# Side-chain swaps in a minibinder against a bacterial DUF4065 domain-containing protein

The binder covers a broad surface of its target, a bacterial DUF4065 domain-containing protein. At one end, exposed target strands pair with the binder's single strand. From there, the two helices of the 84-residue binder reach across helices and loops bearing aromatic and charged side chains.

Target sequence: MHIVDILLLVIKSEPREELRGRTLLQKKIYFLSVLLKENFGFSAHYYGPYSSFVAEHLDGLVNYGVIKEVTESFTTALVERNTFGEIRRHTYSLTDDAAEIWEATQQKPEFQEWNEALQSINERKISQNFNMLSIAAKVHYIISWQGQSTIEEVKQIAEEYGWDVDEDDIENVLSFLKELGLVTTDESDDIPF

Starting binder: MKFIKILNPEEYPPFKSKENRKRDLKIYKRLVKAIEKLFEEIGADEVDERIFGKIHRIAYQAKSLEEIDRNLREYLAEILGEEA

Folding the sequences together gives this model.
Amino acid sequence: MHIVDILLLVIKSEPREELRGRTLLQKKIYFLSVLLKENFGFSAHYYGPYSSFVAEHLDGLVNYGVIKEVTESFTTALVERNTFGEIRRHTYSLTDDAAEIWEATQQKPEFQEWNEALQSINERKISQNFNMLSIAAKVHYIISWQGQSTIEEVKQIAEEYGWDVDEDDIENVLSFLKELGLVTTDESDDIPF
Amino acid sequence: MKFIKILNPEEYPPFKSKENRKRDLKIYKRLVKAIEKLFEEIGADEVDERIFGKIHRIAYQAKSLEEIDRNLREYLAEILGEEA
Repeated sequence: MHIVDILLLVIKSEPREELRGRTLLQKKIYFLSVLLKENFGFSAHYYGPYSSFVAEHLDGLVNYGVIKEVTESFTTALVERNTFGEIRRHTYSLTDDAAEIWEATQQKPEFQEWNEALQSINERKISQNFNMLSIAAKVHYIISWQGQSTIEEVKQIAEEYGWDVDEDDIENVLSFLKELGLVTTDESDDIPF
Repeated sequence: MKFIKILNPEEYPPFKSKENRKRDLKIYKRLVKAIEKLFEEIGADEVDERIFGKIHRIAYQAKSLEEIDRNLREYLAEILGEEA
């Protein structure tokens, strides 16, 4: 599976085949890359783990007309606002020009493995909340460097990155990380390294 | 005391370690300083997502901390001064 195929798969698998926000895209591909052991160059960024490789390929597919990017500006009581009271969202969907590429993607021998991994992410409620999915990515990213950590150590390291992650957030994302088979928890007086 | 442990640590890249995280953090703090300068100069609402991507590439593709400092300074000057 090439990154182009993965981008199509992620968007196609969203409700109404519309993916809302570059942050959500990045975090879903983060967890896919972890589950499938692929290296897309994720490293620390202001809003959590980020891949410029993913972003550049998304922008390339938008420029080629394979993916449609729509910028929406709304004012509602139900959504977050910028300084001027406007809401900006980038929504991604496939165009008609994606149809042959998408057929080819589905015929790849790796497709089922990637589709199943994405389904395991998407079937969990947290995957629909980009804030909580971002916290899950931040927590996993920290622990991936540490090998193991206490919750307090995760909070301290997140603070070093300027990531605001409290204890309740960490507890909420732990079930997601465990369900994906990425982490476990242990209560012990001994601290193996 | 509750510990969160990575499952299958041998499947992670071999250079991920506490020591290598300290080096990563030095790169990242330079990236954050550049972003915060942009927020001060033009406002957080005016910074395009693609600028975040470019700053990230500059910081993580450089060969030294000195190269990061130089290339971020040049990029910020391009955005803030000569292109306004």

Every structure and verdict here comes from computed predictions of the interface, and none from measurement. Each step compares a variant with the template, the best design so far.

## 1. Y12->I

Y12->I: essentially no change in predicted binding. In the loop after the binder's strand, Y12 hydrogen-bonds to target H140 and rests against both it and S144. Isoleucine lacks the ring and hydroxyl and makes no lasting contact, so these interactions seem dispensable. The template keeps Y12.

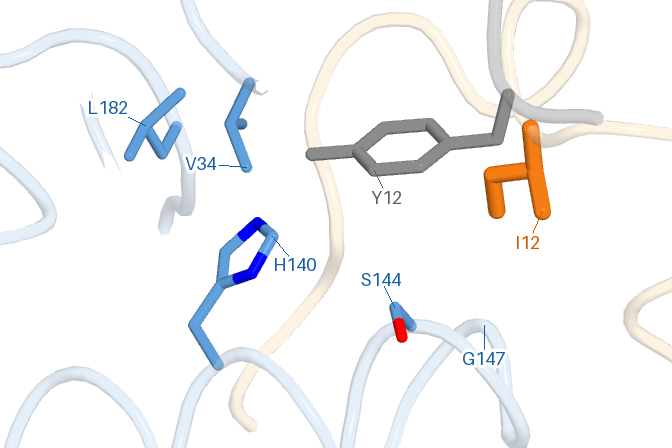
Y12->I near target H140 and S144, with the old side chain gray, the new one orange and target residues blue. Only one of the repeated predictions is pictured each time, with dashes for its possible hydrogen bonds; the text counts only contacts that most of the models share.

## 2. E49->H

Of the template and the E49->H variant, the better predicted binder is the variant, by far. On the binder's second helix, E49 forms a salt bridge with target R22. Histidine still lies against R22, adds packing with target H90 and makes a backbone hydrogen bond to target E86.

Next door, binder R50 loses a salt bridge to target D59 but escapes the like charge of R22, while distant binder K18 gains a backbone bond to target W145. A largely neutral ring may suit the mixed charges around position 49 better than an acid does. H49 joins the template.

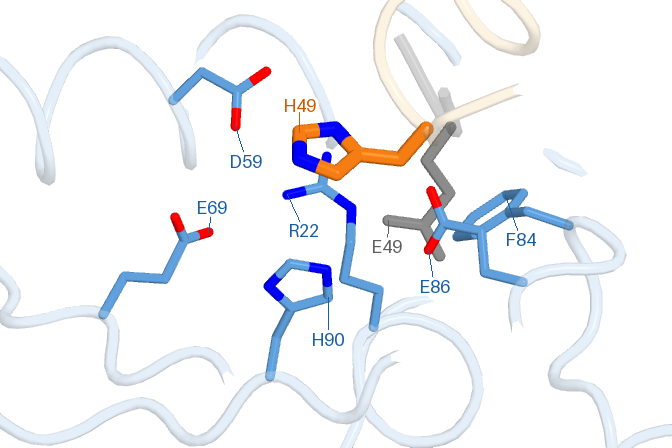
E49->H among target R22, E86 and H90.

## 3. D48->Q

For D48->Q, the computed verdict is a severely impaired binder. D48, in the loop before the second helix, only grazes target E86, yet the variant cannot be placed reliably on the target. The contacts do not explain this. Aspartate often caps the start of a helix, so the cost may lie in the binder's own fold. D48 stays.

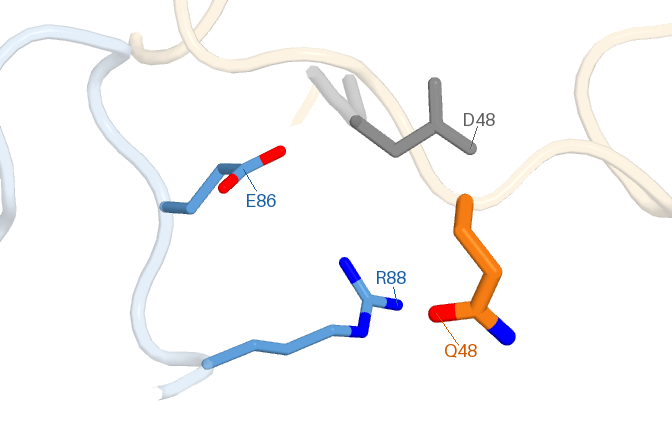
D48->Q, overlaid on the template's pose, near target E86 and R88.

## 4. V47->M

V47->M appears to leave predicted binding about the same. This loop valine has no steady partner on the target, and the longer methionine merely brushes target I87. Contacts appear elsewhere, including a hydrogen bond from binder H49 to target R22, but bring no clear advantage. The template retains V47.

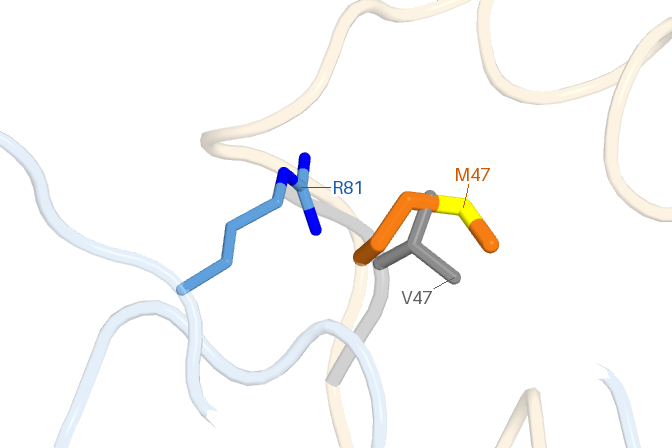
V47->M shown with target R81.

## 5. D45->A

D45->A: a better binder in the prediction. In the template, this loop aspartate forms a salt bridge with target R81. Alanine gives that up, and its backbone hydrogen-bonds to target R88, while binder H49 gains a hydrogen bond to target R22. Exposed salt bridges compete with water and often contribute little, so trading one for a better-seated loop may pay. A45 is carried forward.

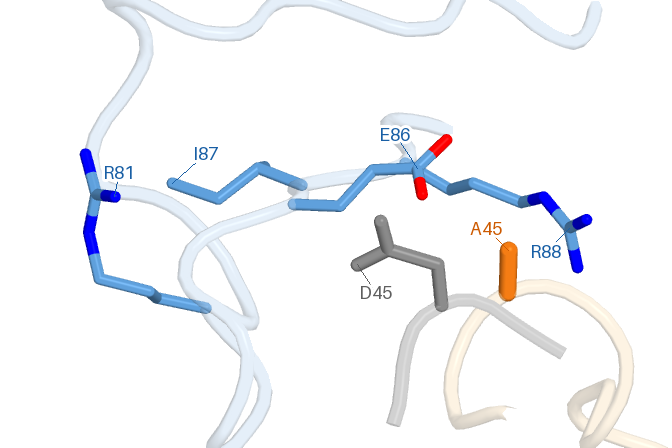
D45->A near target R81 and R88.

## 6. I4->T and D24->V

Between the template and the variant with I4->T and D24->V, the prediction strongly prefers the template. On the binder's strand, I4 nestles among target I143, I151, L174 and V183. On its first helix, D24 hydrogen-bonds to target Y141 and Y161 and touches W145.

The variant has no dependable bound model. Threonine would bring a hydroxyl into a greasy pocket, and valine's side chain cannot accept hydrogen bonds. Either could be responsible, and neither swap is kept.

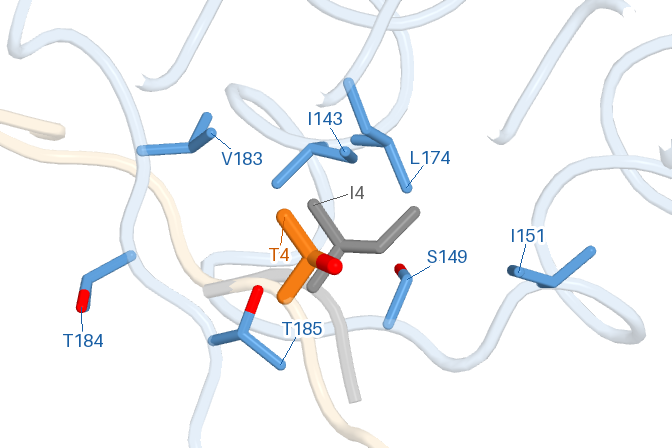
I4->T among target I143, I151, L174 and V183.

## 7. I6->H

The verdict on I6->H is much weaker predicted binding. At the end of the binder's strand, I6 sits against target I143 and G147. Histidine preserves these contacts and the backbone bond to G147, and also reaches target S144 and hydrogen-bonds to H140.

Binder Y12 loses its hold on those last two residues, although step 1 suggests that this alone costs little. More plausibly, a polar ring fits poorly where a branched hydrocarbon sat, despite the added contacts. I6 remains.

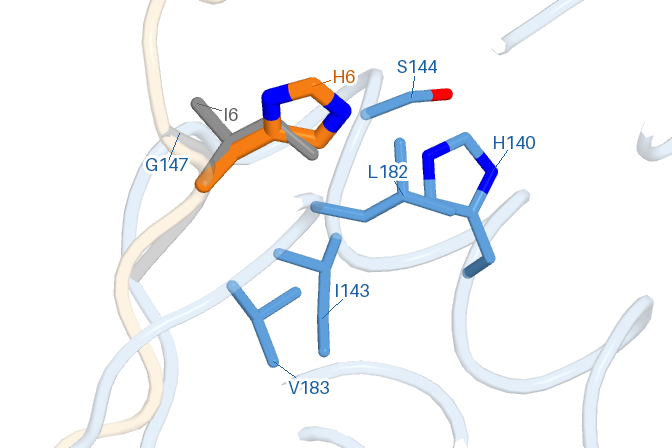
I6->H beside target H140, I143, S144 and G147.

## 8. S17->M and Y28->V

Together, S17->M and Y28->V appear to impair modelled binding greatly. Loop residue S17 only skims target W145. By contrast, Y28 on the first helix lies against target A44, H45, Y46 and Y161, and hydrogen-bonds to the Y161 backbone.

No convincing bound arrangement emerges for the variant. Losing the tyrosine is the likelier cause, since valine cannot span that surface, but the paired swap leaves this unproven. The template is unchanged.

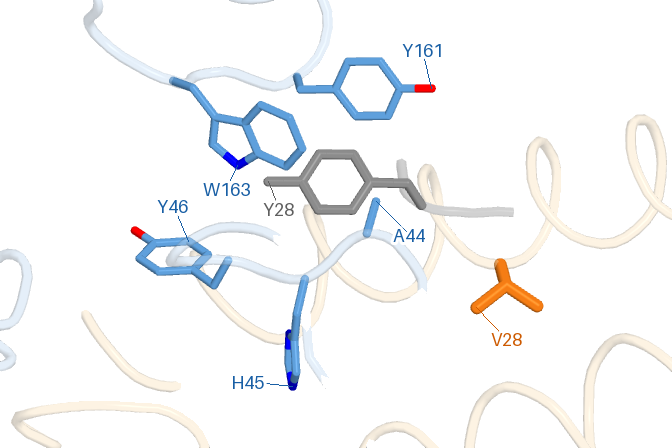
Y28->V, overlaid on the template's pose, with target A44, H45, Y46 and Y161.

## 9. A44->P and Y60->S

A44->P with Y60->S: a better predicted binder. The binder's loop residue A44 has no steady target contact, whereas proline meets target F84. On the second helix, Y60 covers target S43 and A44, while serine scarcely reaches target S52.

Binder H56 gains contacts with target Y50 and S51, and binder R21 with target Y161, though some packing on target W145 and Y46 is lost. Proline may stiffen the loop, or serine may let the helix settle closer. Neither can be credited alone, and both enter the template.

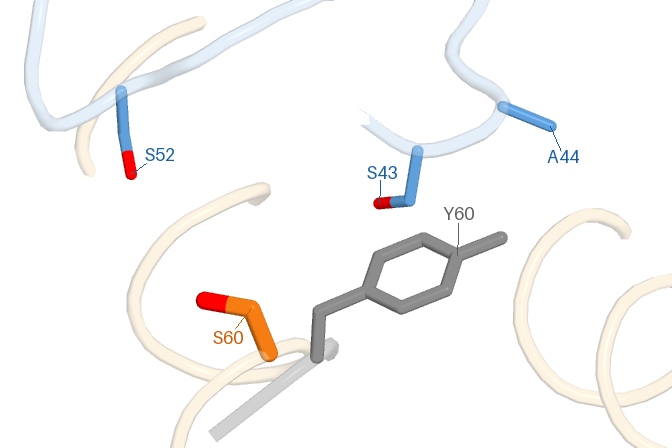
Y60->S near target S43, A44 and S52.

## 10. F39->V and R57->P

Set against the variant with F39->V and R57->P, the template is predicted to bind far better. F39 on the first helix leans on target Y46, and R57 on the second forms a salt bridge with target E56.

The variant's position on the target is uncertain. Valine may be too short to reach Y46, while proline removes the charge and tends to break helices. Their effects cannot be separated, and both swaps are dropped.

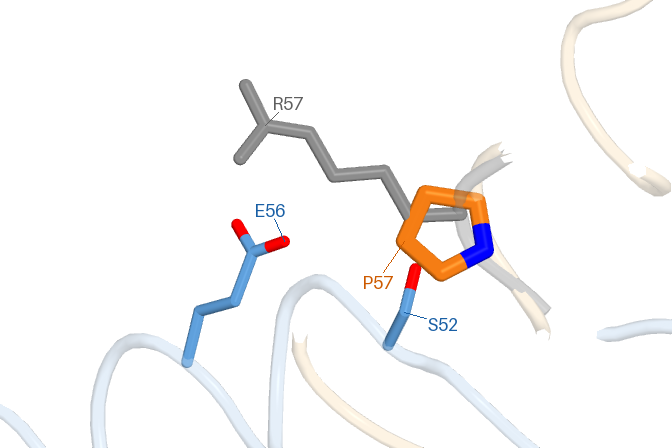
R57->P near target S52 and E56.

## 11. F3->K and H49->E

For F3->K with H49->E, the computed verdict is a greatly impaired binder. In the strand, lysine keeps the backbone pairing with target D186 but loses phenylalanine's packing on T150. Glutamate at 49 restores the salt bridge to target R22 and hydrogen-bonds to H90, yet sits close to the negative charge of target E86.

That repulsion would fit the preference for histidine in step 2, though the lysine may also contribute. The template keeps F3 and H49.

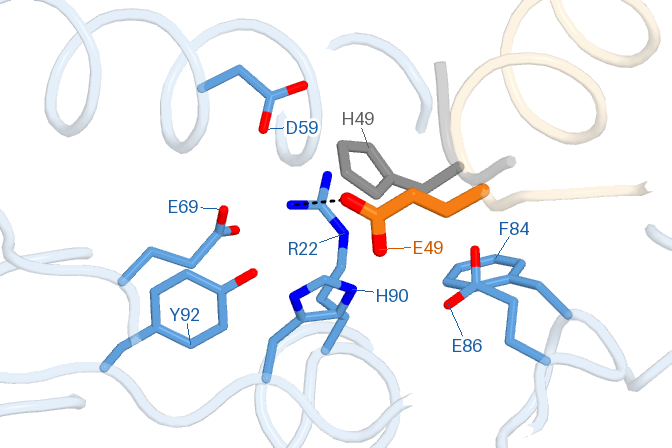
H49->E among target R22, F84, E86 and H90.

## 12. L31->F

L31->F appears to weaken predicted binding sharply. L31 on the first helix touches target H45, and phenylalanine extends to Y46 as well. However, binder F39 loses target Y46, and binder F52 loses both its backbone bond to target H45 and its packing on Y47. The larger ring probably crowds its neighbours off this target loop. L31 stays.

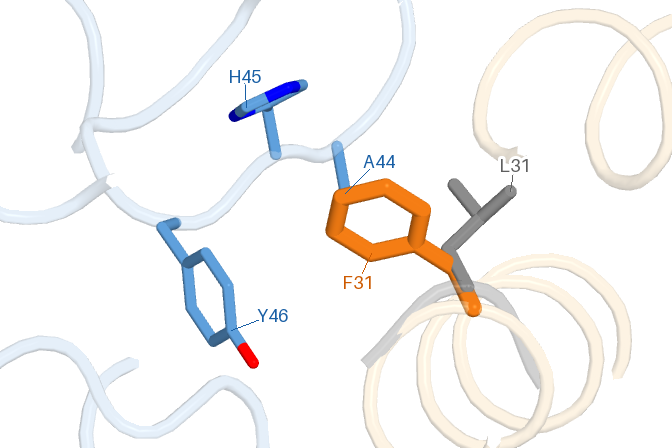
L31->F beside target A44, H45 and Y46.

## 13. K18->Y and K29->N

K18->Y with K29->N: a far worse binder, as modelled. Both lie on the first helix. K18 rests on target Q146 and shares a backbone hydrogen bond with W145, whereas tyrosine retains only a glancing touch on W145. Nearby, binder K16 lets go of target S144.

K29 hardly reaches target E160, and asparagine has no steady contact. The larger disturbance points toward position 18 without isolating it. Neither swap is adopted.

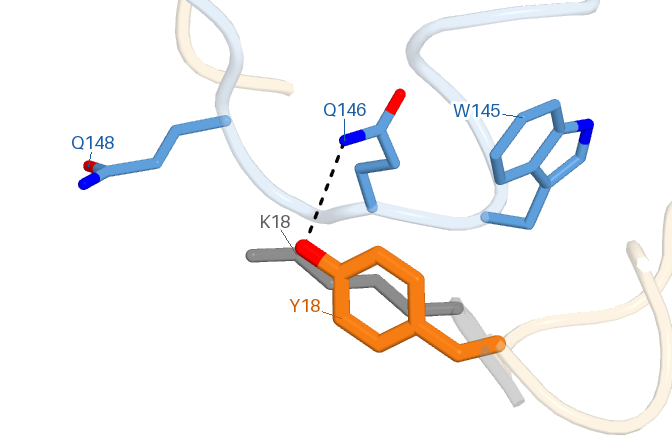
K18->Y near target W145, Q146 and Q148.

## 14. F52->L and G53->A

Between the template and the variant with F52->L and G53->A, the prediction favours neither. On the second helix, leucine preserves F52's packing and backbone bond with target H45 but gives up Y46 and Y47. Binder I35 also loses target Y46.

Alanine, like the glycine it replaces, only grazes the surface around target Y50 and S52. Either the lost packing matters little, or alanine's greater helix propensity offsets it. The template stands.

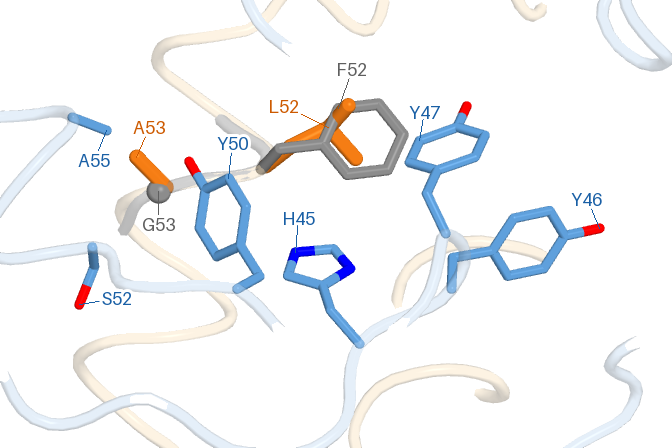
F52->L and G53->A with target H45, Y46, Y47, Y50 and S52.

## 15. R21->Y

The verdict on R21->Y is a large loss of predicted binding. From the first helix, R21 lies across target W145, I157 and Y161, hydrogen-bonds to Q146 and forms a salt bridge with E160. Tyrosine keeps the packing, but loses the Q146 bond and offers E160 only a neutral hydrogen bond. The site seems to need arginine's charged tip as well as its long stem. R21 is retained.

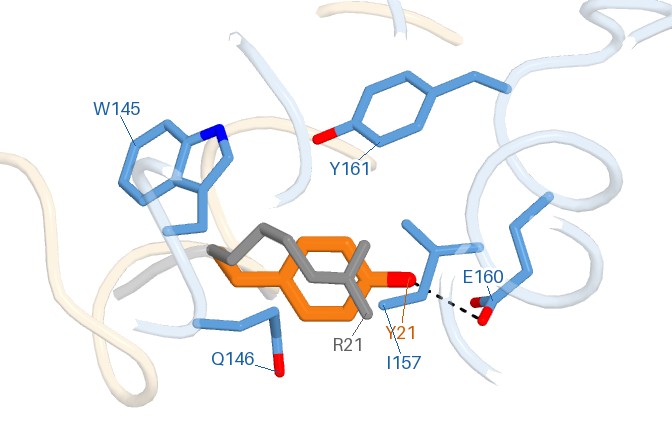
R21->Y among target W145, Q146, I157, E160 and Y161.

## The resulting design

The best design overall is the template from step 9, carrying A44->P, D45->A, E49->H and Y60->S. It is predicted to bind far better than the start, and its interface is modelled with confidence.

Final binder: MKFIKILNPEEYPPFKSKENRKRDLKIYKRLVKAIEKLFEEIGPAEVDHRIFGKIHRIASQAKSLEEIDRNLREYLAEILGEEA

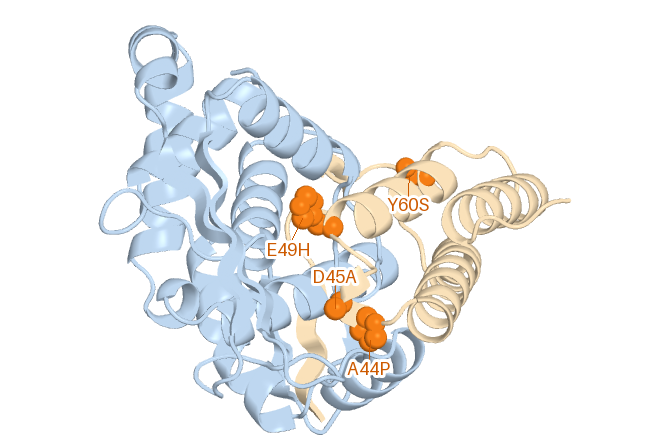
The whole final complex, with the target pale blue, the binder pale orange and side chains that differ from the start as orange spheres.

## What this target wants from a binder

The predictions favour a binder strand that pairs through its backbone and presents hydrophobic side chains: isoleucine at 6 and, judging from paired swaps, probably I4 and F3. On the first helix, they favour arginine at 21 opposite target E160 and leucine at 31 against target H45. Binder K18, D24, Y28, F39 and R57 also look worth keeping, though each is changed only alongside another residue.

Around the start of the second helix, the predictions prefer alanine at 45, aspartate at 48 and histidine at 49, along with the combination of P44 and S60. Positions 12 and 47, and the pair 52 and 53, tolerate the swaps tried.

They argue against polar groups on the strand's hydrophobic face, an acid at 49 near target E86, extra bulk at 31, and probably proline within the second helix. An added contact is no guarantee of better predicted binding, especially when neighbouring residues lose theirs.